# Side-chain replacements in a minibinder against Mu-like prophage protein gp36

The site considered here mixes oily and charged chemistry. Leucines and a tyrosine lie among arginines and small polar residues on a largely helical surface, so a binder has to cover nonpolar patches while accommodating the charges beside them. The target is the Mu-like prophage protein gp36 from Cardiobacteriaceae, possibly a single domain of it, and the binder has 65 residues. Nothing here is measured: all structures and effects on binding are computed.

Target sequence: MNYCTARDLIAHANRASLITQLAGNDYGALPAPAATLDYFETGNAAPGYEDTLAALKARTEQAITLASGDIDGYLALLPGLQLPPQTLHAACMDMALFRLCERLEEESVIKQLNDSRHAYFNRLITGRAAVKNNPGYGSAQTTAPAAVFTDEQLRGY

Starting binder sequence: SRKELFKEVRKAVKKYPDPQLRYLLFAEEVLDRTGDIELGMELFEKADQKEWTDEDYEKEIEKYA

Here is the predicted structure of the unmutated complex.
């Protein structure tokens, strides 16, 4: 099951001003962002950009499929928990956008949003496992430091 | 105390200029430190309702002052 559409993802990329960065090494140049969005909206390819836009659409659909597969994997570990559809859609958009962007710096907002989505699911899974093992409170008030400052990386190495 | 936790996390995420990322990181750390699944899901759902401005962040985060 796909949790977002290619149309929504390319609009998401446009709001992040990333359209021009989506021309990967294996593709020719993309047309201006408005013409790229129009292709995803209408199917009309700007003259001379037909192959490049078709390749971008295929990459976009693959990124969505892979991100949706990751979400499905997480949901399989969360049986009976009904997550809001808008959260699944937003997670898919962030995770697919990260997959679509080929050359991100370690500190990019796109990478951090992706990592936050993965952390969300993992923390739900971990939280439910702790409750099952300790059918009261999930922790014994341990003061083990959780990294309050997570800007460098997720907890632990 | 949960109120002290909110203050600490709120202060820690102020360095992130993007308000959407800032609130998601607040939500993530609250979920991590409390283990409160219902609260975590509510915070993430709120973050996902729209694209946030700095004003949206300031209004929402005051609930956790």

The starting binder engages the target mainly through helices 2 and 3. Its Leu21 rests against target Val109, Gln112 and Leu113, while its Leu31, Ile37, Met41 and Phe44 cover the region around target Leu81, Leu83, Tyr120 and Leu124. Salt bridges join binder Glu28 and Asp32 to target Arg123, binder Asp48 to target Arg117, and binder Glu51 to target Arg15. Each design makes replacements in the running best, initially this starting binder, and is compared with it.

## T34F

With T34F, predicted binding is reduced. Binder Thr34, in helix 2, has no persistent target contact, and the phenylalanine variant cannot be placed reliably on the target. The contacts offer no explanation, and threonine stays.

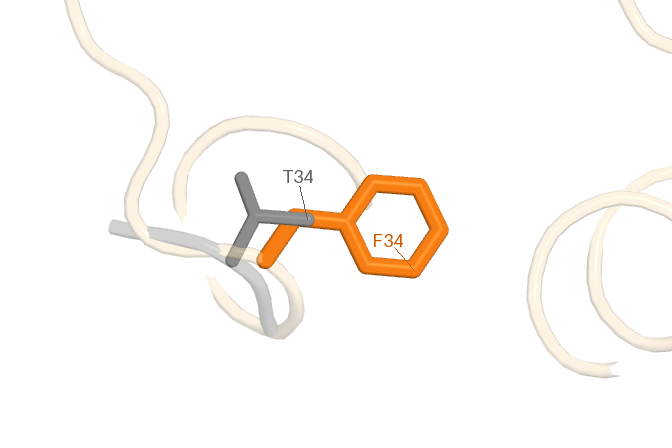
T34F overlaid on the earlier pose, with the old side chain gray and the new one orange; target residues, blue in the close-ups, are too distant to appear here. Here and below, any dashes link polar atoms that lie close in one sampled model; a bond that most other predictions lack is treated as absent in the text.

## E8I, E29R, G40Q and D48H

Combining E8I, E29R, G40Q and D48H lowers computed binding and leaves the pose uncertain. Binder Asp48, in helix 3, forms a hydrogen bond to target Thr87 as well as its salt bridge, which a mostly neutral histidine is unlikely to keep. Binder Glu29 touches target Val148, Gly40 grazes target Tyr120, and Glu8 has no lasting contact. No single cause can be assigned, and the set is dropped.

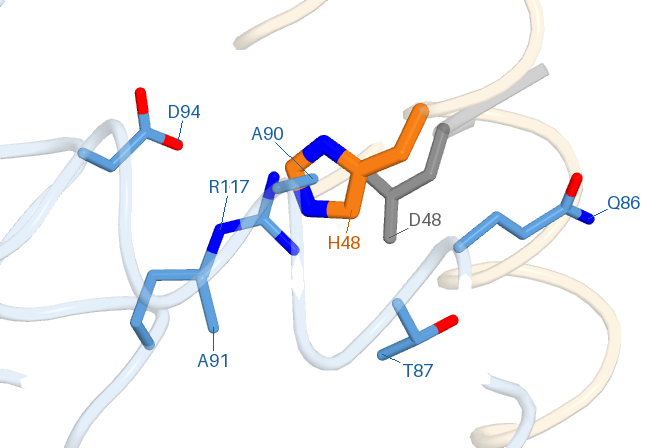
D48H overlaid on the earlier pose, near target Thr87, Ala90, Asp94 and Arg117.

## D32N, M41I, F44H and A65I

The design with D32N, M41I, F44H and A65I is predicted to bind far more tightly. In helix 3, binder Ile41 keeps the methionine's contacts with target Leu81 and Leu83 and adds Pro84 and Leu124, suggesting that a compact, branched side chain fits this nonpolar patch well. Binder His44 lies against target Tyr120, as the phenylalanine did. In helix 2, Asn32 trades the salt bridge with target Arg123 for a hydrogen bond, while the terminal residue 65 remains off the interface.

The pose shifts, and binder Asp48 loses its hydrogen bond to target Thr87. The gain belongs to the group, and all four replacements enter the running best.

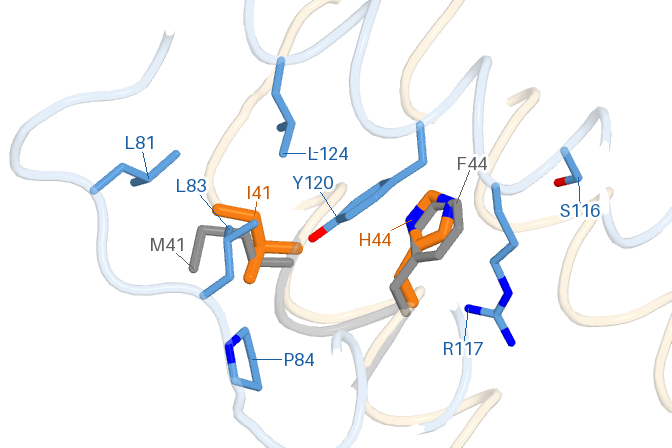
M41I and F44H beside target Leu81, Leu83, Pro84, Tyr120 and Leu124.

## I61V

I61V makes a much poorer predicted binder. Neither side chain at this helix 4 position contacts the target consistently, and binder Asp48 even regains its hydrogen bond to target Thr87. Removing a methylene might loosen the binder's own core, but the interface does not explain the loss. Ile61 is retained.

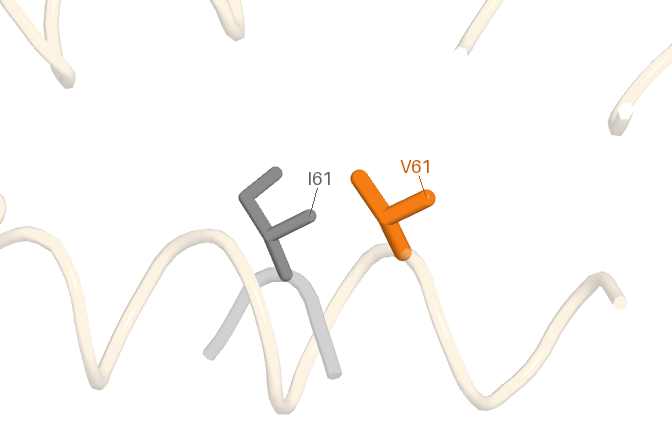
I61V, with no target residue near enough to draw.

## R33Y

Computed binding goes down sharply with R33Y. Binder Arg33, in helix 2, lies against Tyr157 at the target's C-terminus, whereas the tyrosine meets target Val148 instead. A cationic side chain may favor that aromatic ring, or the arginine may support the binder's fold. It stays in place.

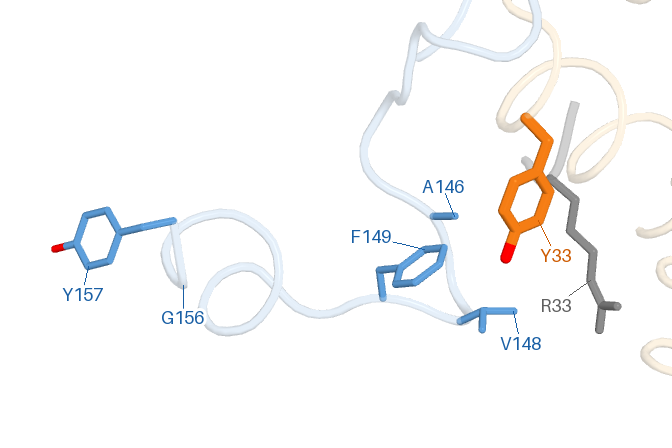
R33Y with target Val148, Phe149 and Tyr157.

## R33F, I41L, Q49H and E51Q

Together, R33F, I41L, Q49H and E51Q greatly reduce predicted binding. Binder Phe33 loses target Tyr157, and Leu41 keeps only Leu124 of the target patch that isoleucine covers. Neutral Gln51 gives up the salt bridge and only grazes target Arg15, while residue 49 stays marginal to target Gln86.

In the shifted pose, binder Leu21 leaves target Val109 and binder Glu28 leaves target Ala119. A new salt bridge from binder Glu29 to target Arg123 and a restored bond from binder Asp48 to target Thr87 apparently do not compensate. The set is discarded.

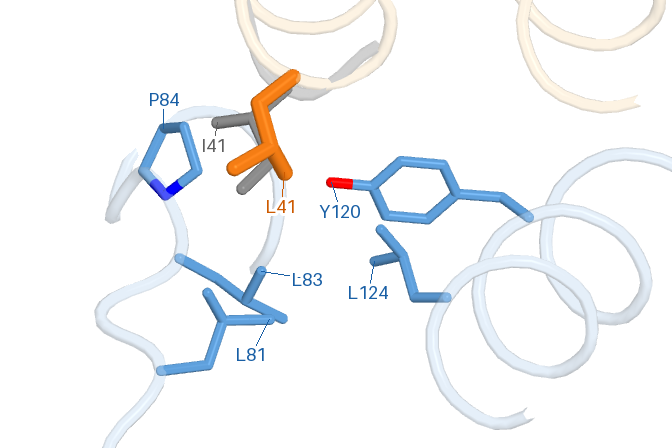
I41L among target Leu81, Leu83, Pro84 and Leu124.

## L24Y, R33P, E45Y and Q49D

L24Y, R33P, E45Y and Q49D are expected to hurt binding severely, and no dependable pose emerges. Binder Leu24 sits against target Ser116 and Arg117, and Glu45 against target Pro84, where tyrosines may be too large. Proline could distort helix 2 besides removing the arginine, and Asp49 adds charge near target Gln86. These possibilities cannot be separated, and none of the replacements is kept.

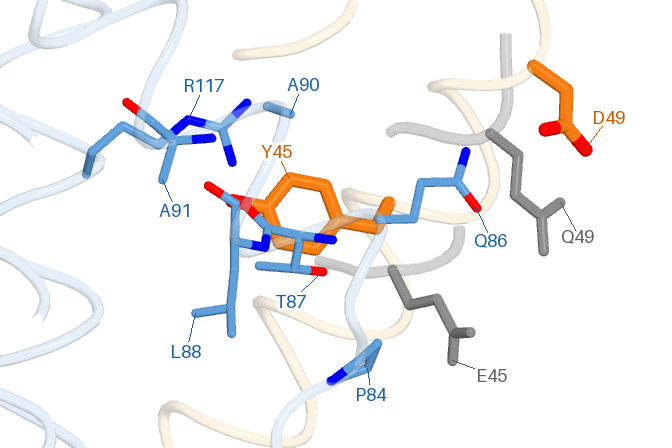
E45Y and Q49D overlaid on the earlier pose, near target Pro84, Gln86 and Thr87.

## D18Y, T34R, I37Y and I41A

Predicted binding falls steeply with D18Y, T34R, I37Y and I41A, and the binder's position becomes unclear. Binder Ile37 normally meets target Leu124, Gly127 and Arg128. Enlarging it while truncating Ile41 plausibly spoils the fit of helix 3. Binder Asp18 touches target Val109 and Thr34 has no regular partner, but those replacements could also contribute. The running best stands.

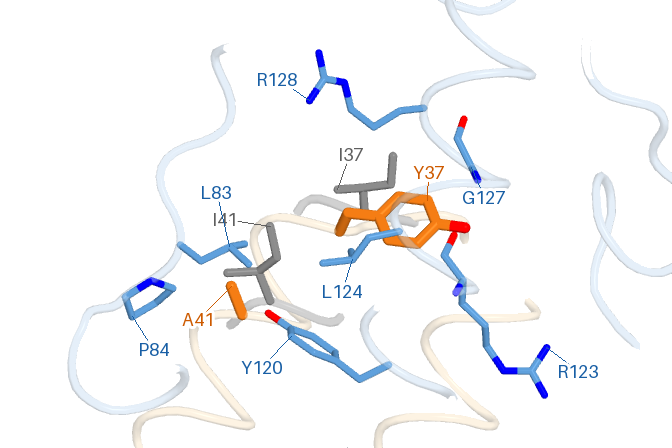
I37Y and I41A overlaid on the earlier pose, facing target Leu83, Pro84, Leu124, Gly127 and Arg128.

## P17K

Predicted binding is improved by P17K. Neither residue at this binder loop position has a stable target contact, and elsewhere binder Glu28 loses touch with target Ala119. The contacts do not account for the gain, although releasing proline's backbone constraint may let the loop settle differently. Lys17 is carried forward.

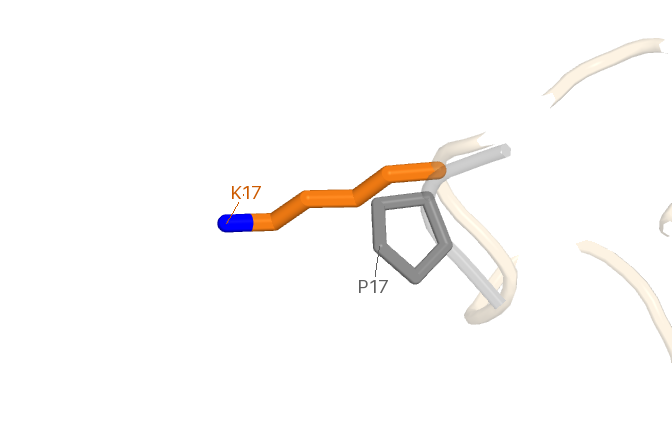
P17K, with no target residue within drawing range.

## E28H, L31D, N32W and E51Y

The combination of E28H, L31D, N32W and E51Y is predicted to bind much more weakly, with no trustworthy pose. Binder Glu28, Leu31 and Asn32 all contact target Arg123, so its surroundings change at once in size and charge. Tyr51 also cannot form the glutamate's salt bridge with target Arg15. The loss cannot be apportioned, and the design is set aside.

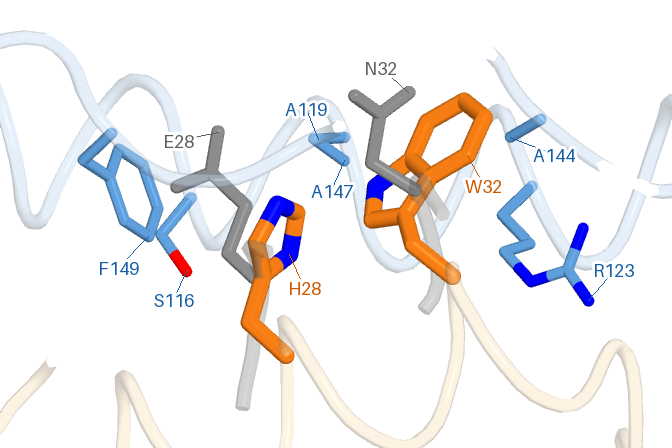
E28H and N32W near target Ser116, Ala119 and Arg123.

## L31F, I41A, H44Y and E51Y

L31F, I41A, H44Y and E51Y give a far poorer predicted binder whose placement is unresolved. Alanine removes most of the binder side chain covering target Leu81, Leu83, Pro84 and Leu124, and Tyr51 removes the charge facing target Arg15. Larger side chains meanwhile replace binder Leu31 and His44, beside target Arg123 and Tyr120 respectively. Any of these may contribute, and none is adopted.

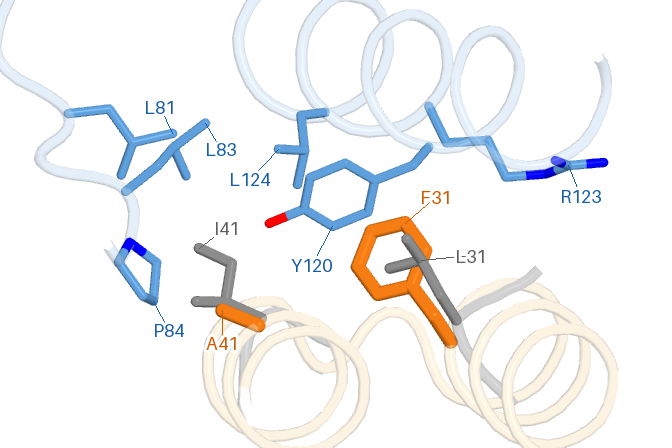
I41A and L31F overlaid on the earlier pose, with target Leu83, Pro84, Tyr120, Arg123 and Leu124.

## Y16W

Computed binding goes down with Y16W. Binder Tyr16, in a loop, only brushes target Gln112. Tryptophan makes fuller contact, and binder Glu28 recovers target Ala119, so the added contacts do not explain the outcome. Tyrosine remains.

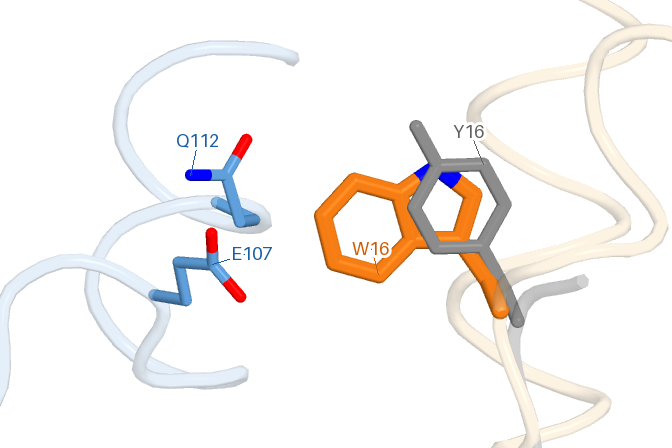
Y16W beside target Glu107 and Gln112.

## I41F

I41F alone reduces predicted binding drastically, and the complex can no longer be modelled with confidence. Binder Ile41 fits among target Leu81, Leu83, Pro84 and Leu124. Because phenylalanine is also nonpolar, the likely problem is the size and shape of its rigid ring. Isoleucine is kept.

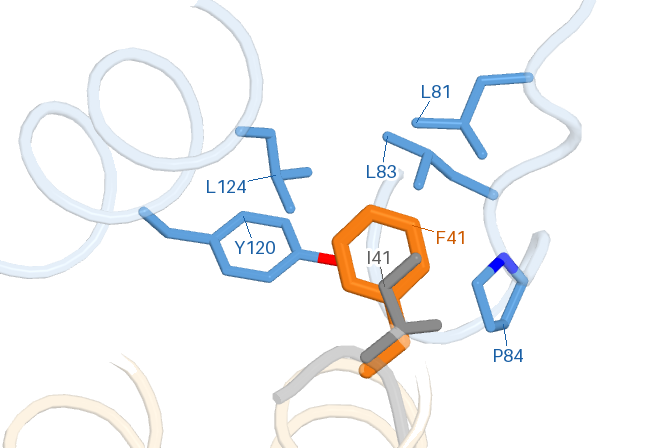
I41F overlaid on the earlier pose, among target Leu81, Leu83, Pro84 and Leu124.

## L24F, L25T, L31R and E51G

A large drop in computed binding follows L24F, L25T, L31R and E51G, and the pose is again doubtful. Binder Arg31 would place a positive charge beside target Arg123, and Gly51 removes the partner of target Arg15. Phe24 adds bulk near target Ser116 and Arg117, while Thr25 replaces a leucine that skims target Ser116. With several plausible causes, none is singled out, and the set is rejected.

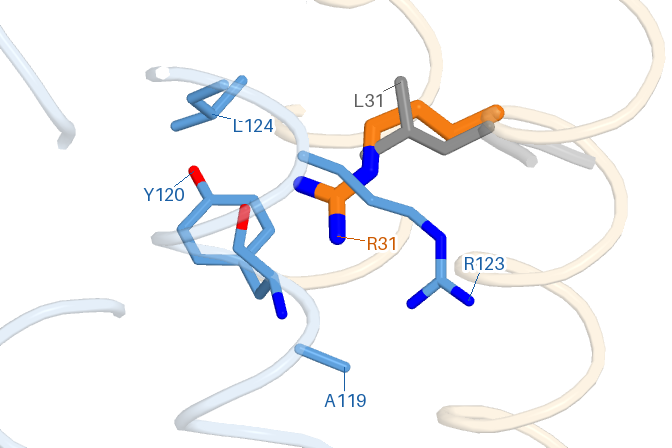
L31R overlaid on the earlier pose, near target Tyr120, Arg123 and Leu124.

## E45F

E45F is expected to hurt binding. The phenylalanine keeps the glutamate's contact with target Pro84 and adds Gln86, and binder Asp48 again bonds to target Thr87. However, binder Ile41 loses target Leu124, and binder Glu28 loses its close fit against target Ser116. The ring may gain local contact at the expense of the wider interface. Glu45 stays.

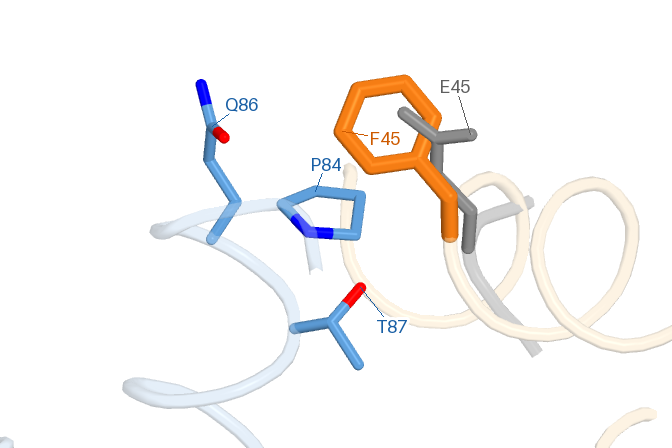
E45F with target Pro84, Gln86 and Thr87.

## E28L

With E28L, the binder is predicted to bind more tightly. Binder Glu28, in helix 2, forms a hydrogen bond to target Ser116 and a salt bridge with Arg123. Leucine gives up both and settles against target Ala119 and Tyr120, while binder Leu31 also gains contact with that tyrosine. Burying this nonpolar surface probably outweighs polar bonds that must compete with water. Leu28 joins the running best.

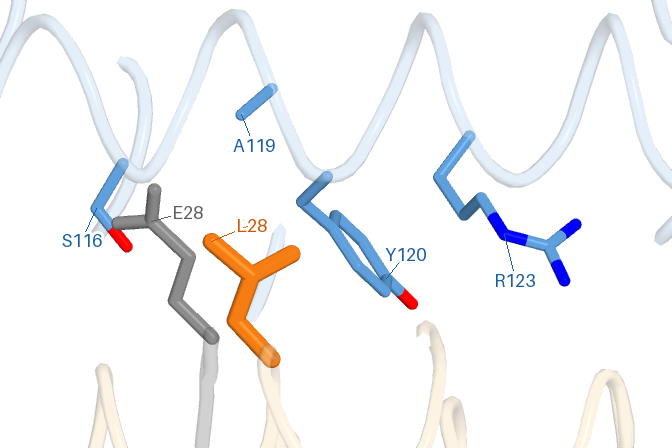
E28L beside target Ser116, Ala119, Tyr120 and Arg123.

## L31F, T34S, E45A and Q49E

Predicted binding is essentially unchanged by L31F, T34S, E45A and Q49E. Binder Phe31 adds target Leu124 to its contacts with Tyr120 and Arg123, and Ala45 still reaches target Pro84. Ser34 stays off the interface, and Glu49 loses a faint contact with target Gln86.

Binder Asp48 nestles against target Gln86 and Thr87 but loses its backbone hydrogen bond to Gln86. Binder Asn32 fits less closely against target Arg123, and binder Ile37 leaves target Leu124. Gains and losses may cancel, and the running best is retained.

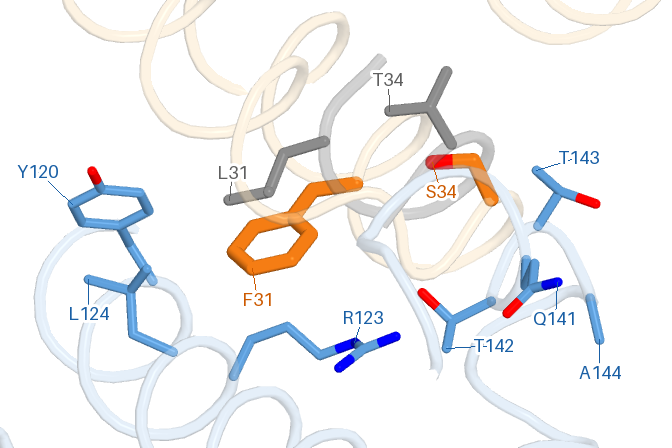
L31F and T34S near target Tyr120, Arg123, Leu124 and Thr142.

## The final design and the preferences of gp36

The best design overall carries P17K, E28L, D32N, M41I, F44H and A65I. It is predicted to bind far more tightly than the starting binder, and its interface is modelled with confidence.

Final binder sequence: SRKELFKEVRKAVKKYKDPQLRYLLFALEVLNRTGDIELGIELHEKADQKEWTDEDYEKEIEKYI

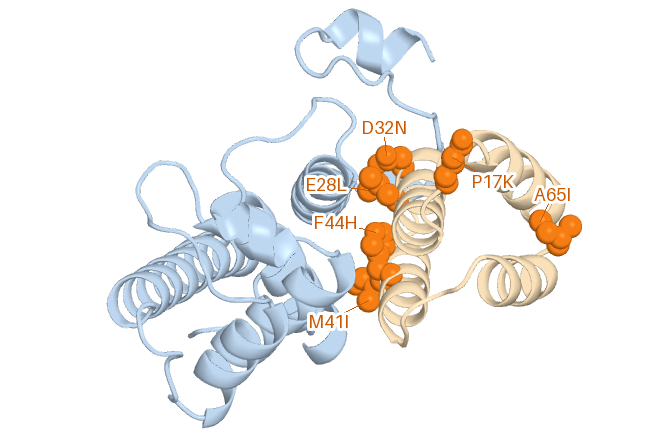
The final complex, with the target pale blue, the binder pale orange and side chains that differ from the start as orange spheres.

The predictions favor a closely fitted nonpolar center. Binder Leu28, Leu31 and His44 surround target Tyr120, and leucine at 28 is preferred to glutamate despite the nearby arginine. Isoleucine at binder position 41 suits target Leu81, Leu83 and Pro84, with Ile37 covering target Leu124 and Gly127. Binder Leu21 and Leu24 extend the interface along the target helix from Val109 to Arg117.

The favored design also keeps polar partners for the target's arginines: Asn32 for Arg123, Asp48 for Arg117 and Glu51 for Arg15. Every design that replaces Asp48 or Glu51 has lower predicted binding, although none tests either position alone.

The predictions argue against phenylalanine at binder positions 34, 41 and 45, tryptophan at 16 and tyrosine at 33, though phenylalanine at 31 is tolerated in one combination. They also favor Lys17 over proline and Ile61 over valine, so positions away from the target deserve care too.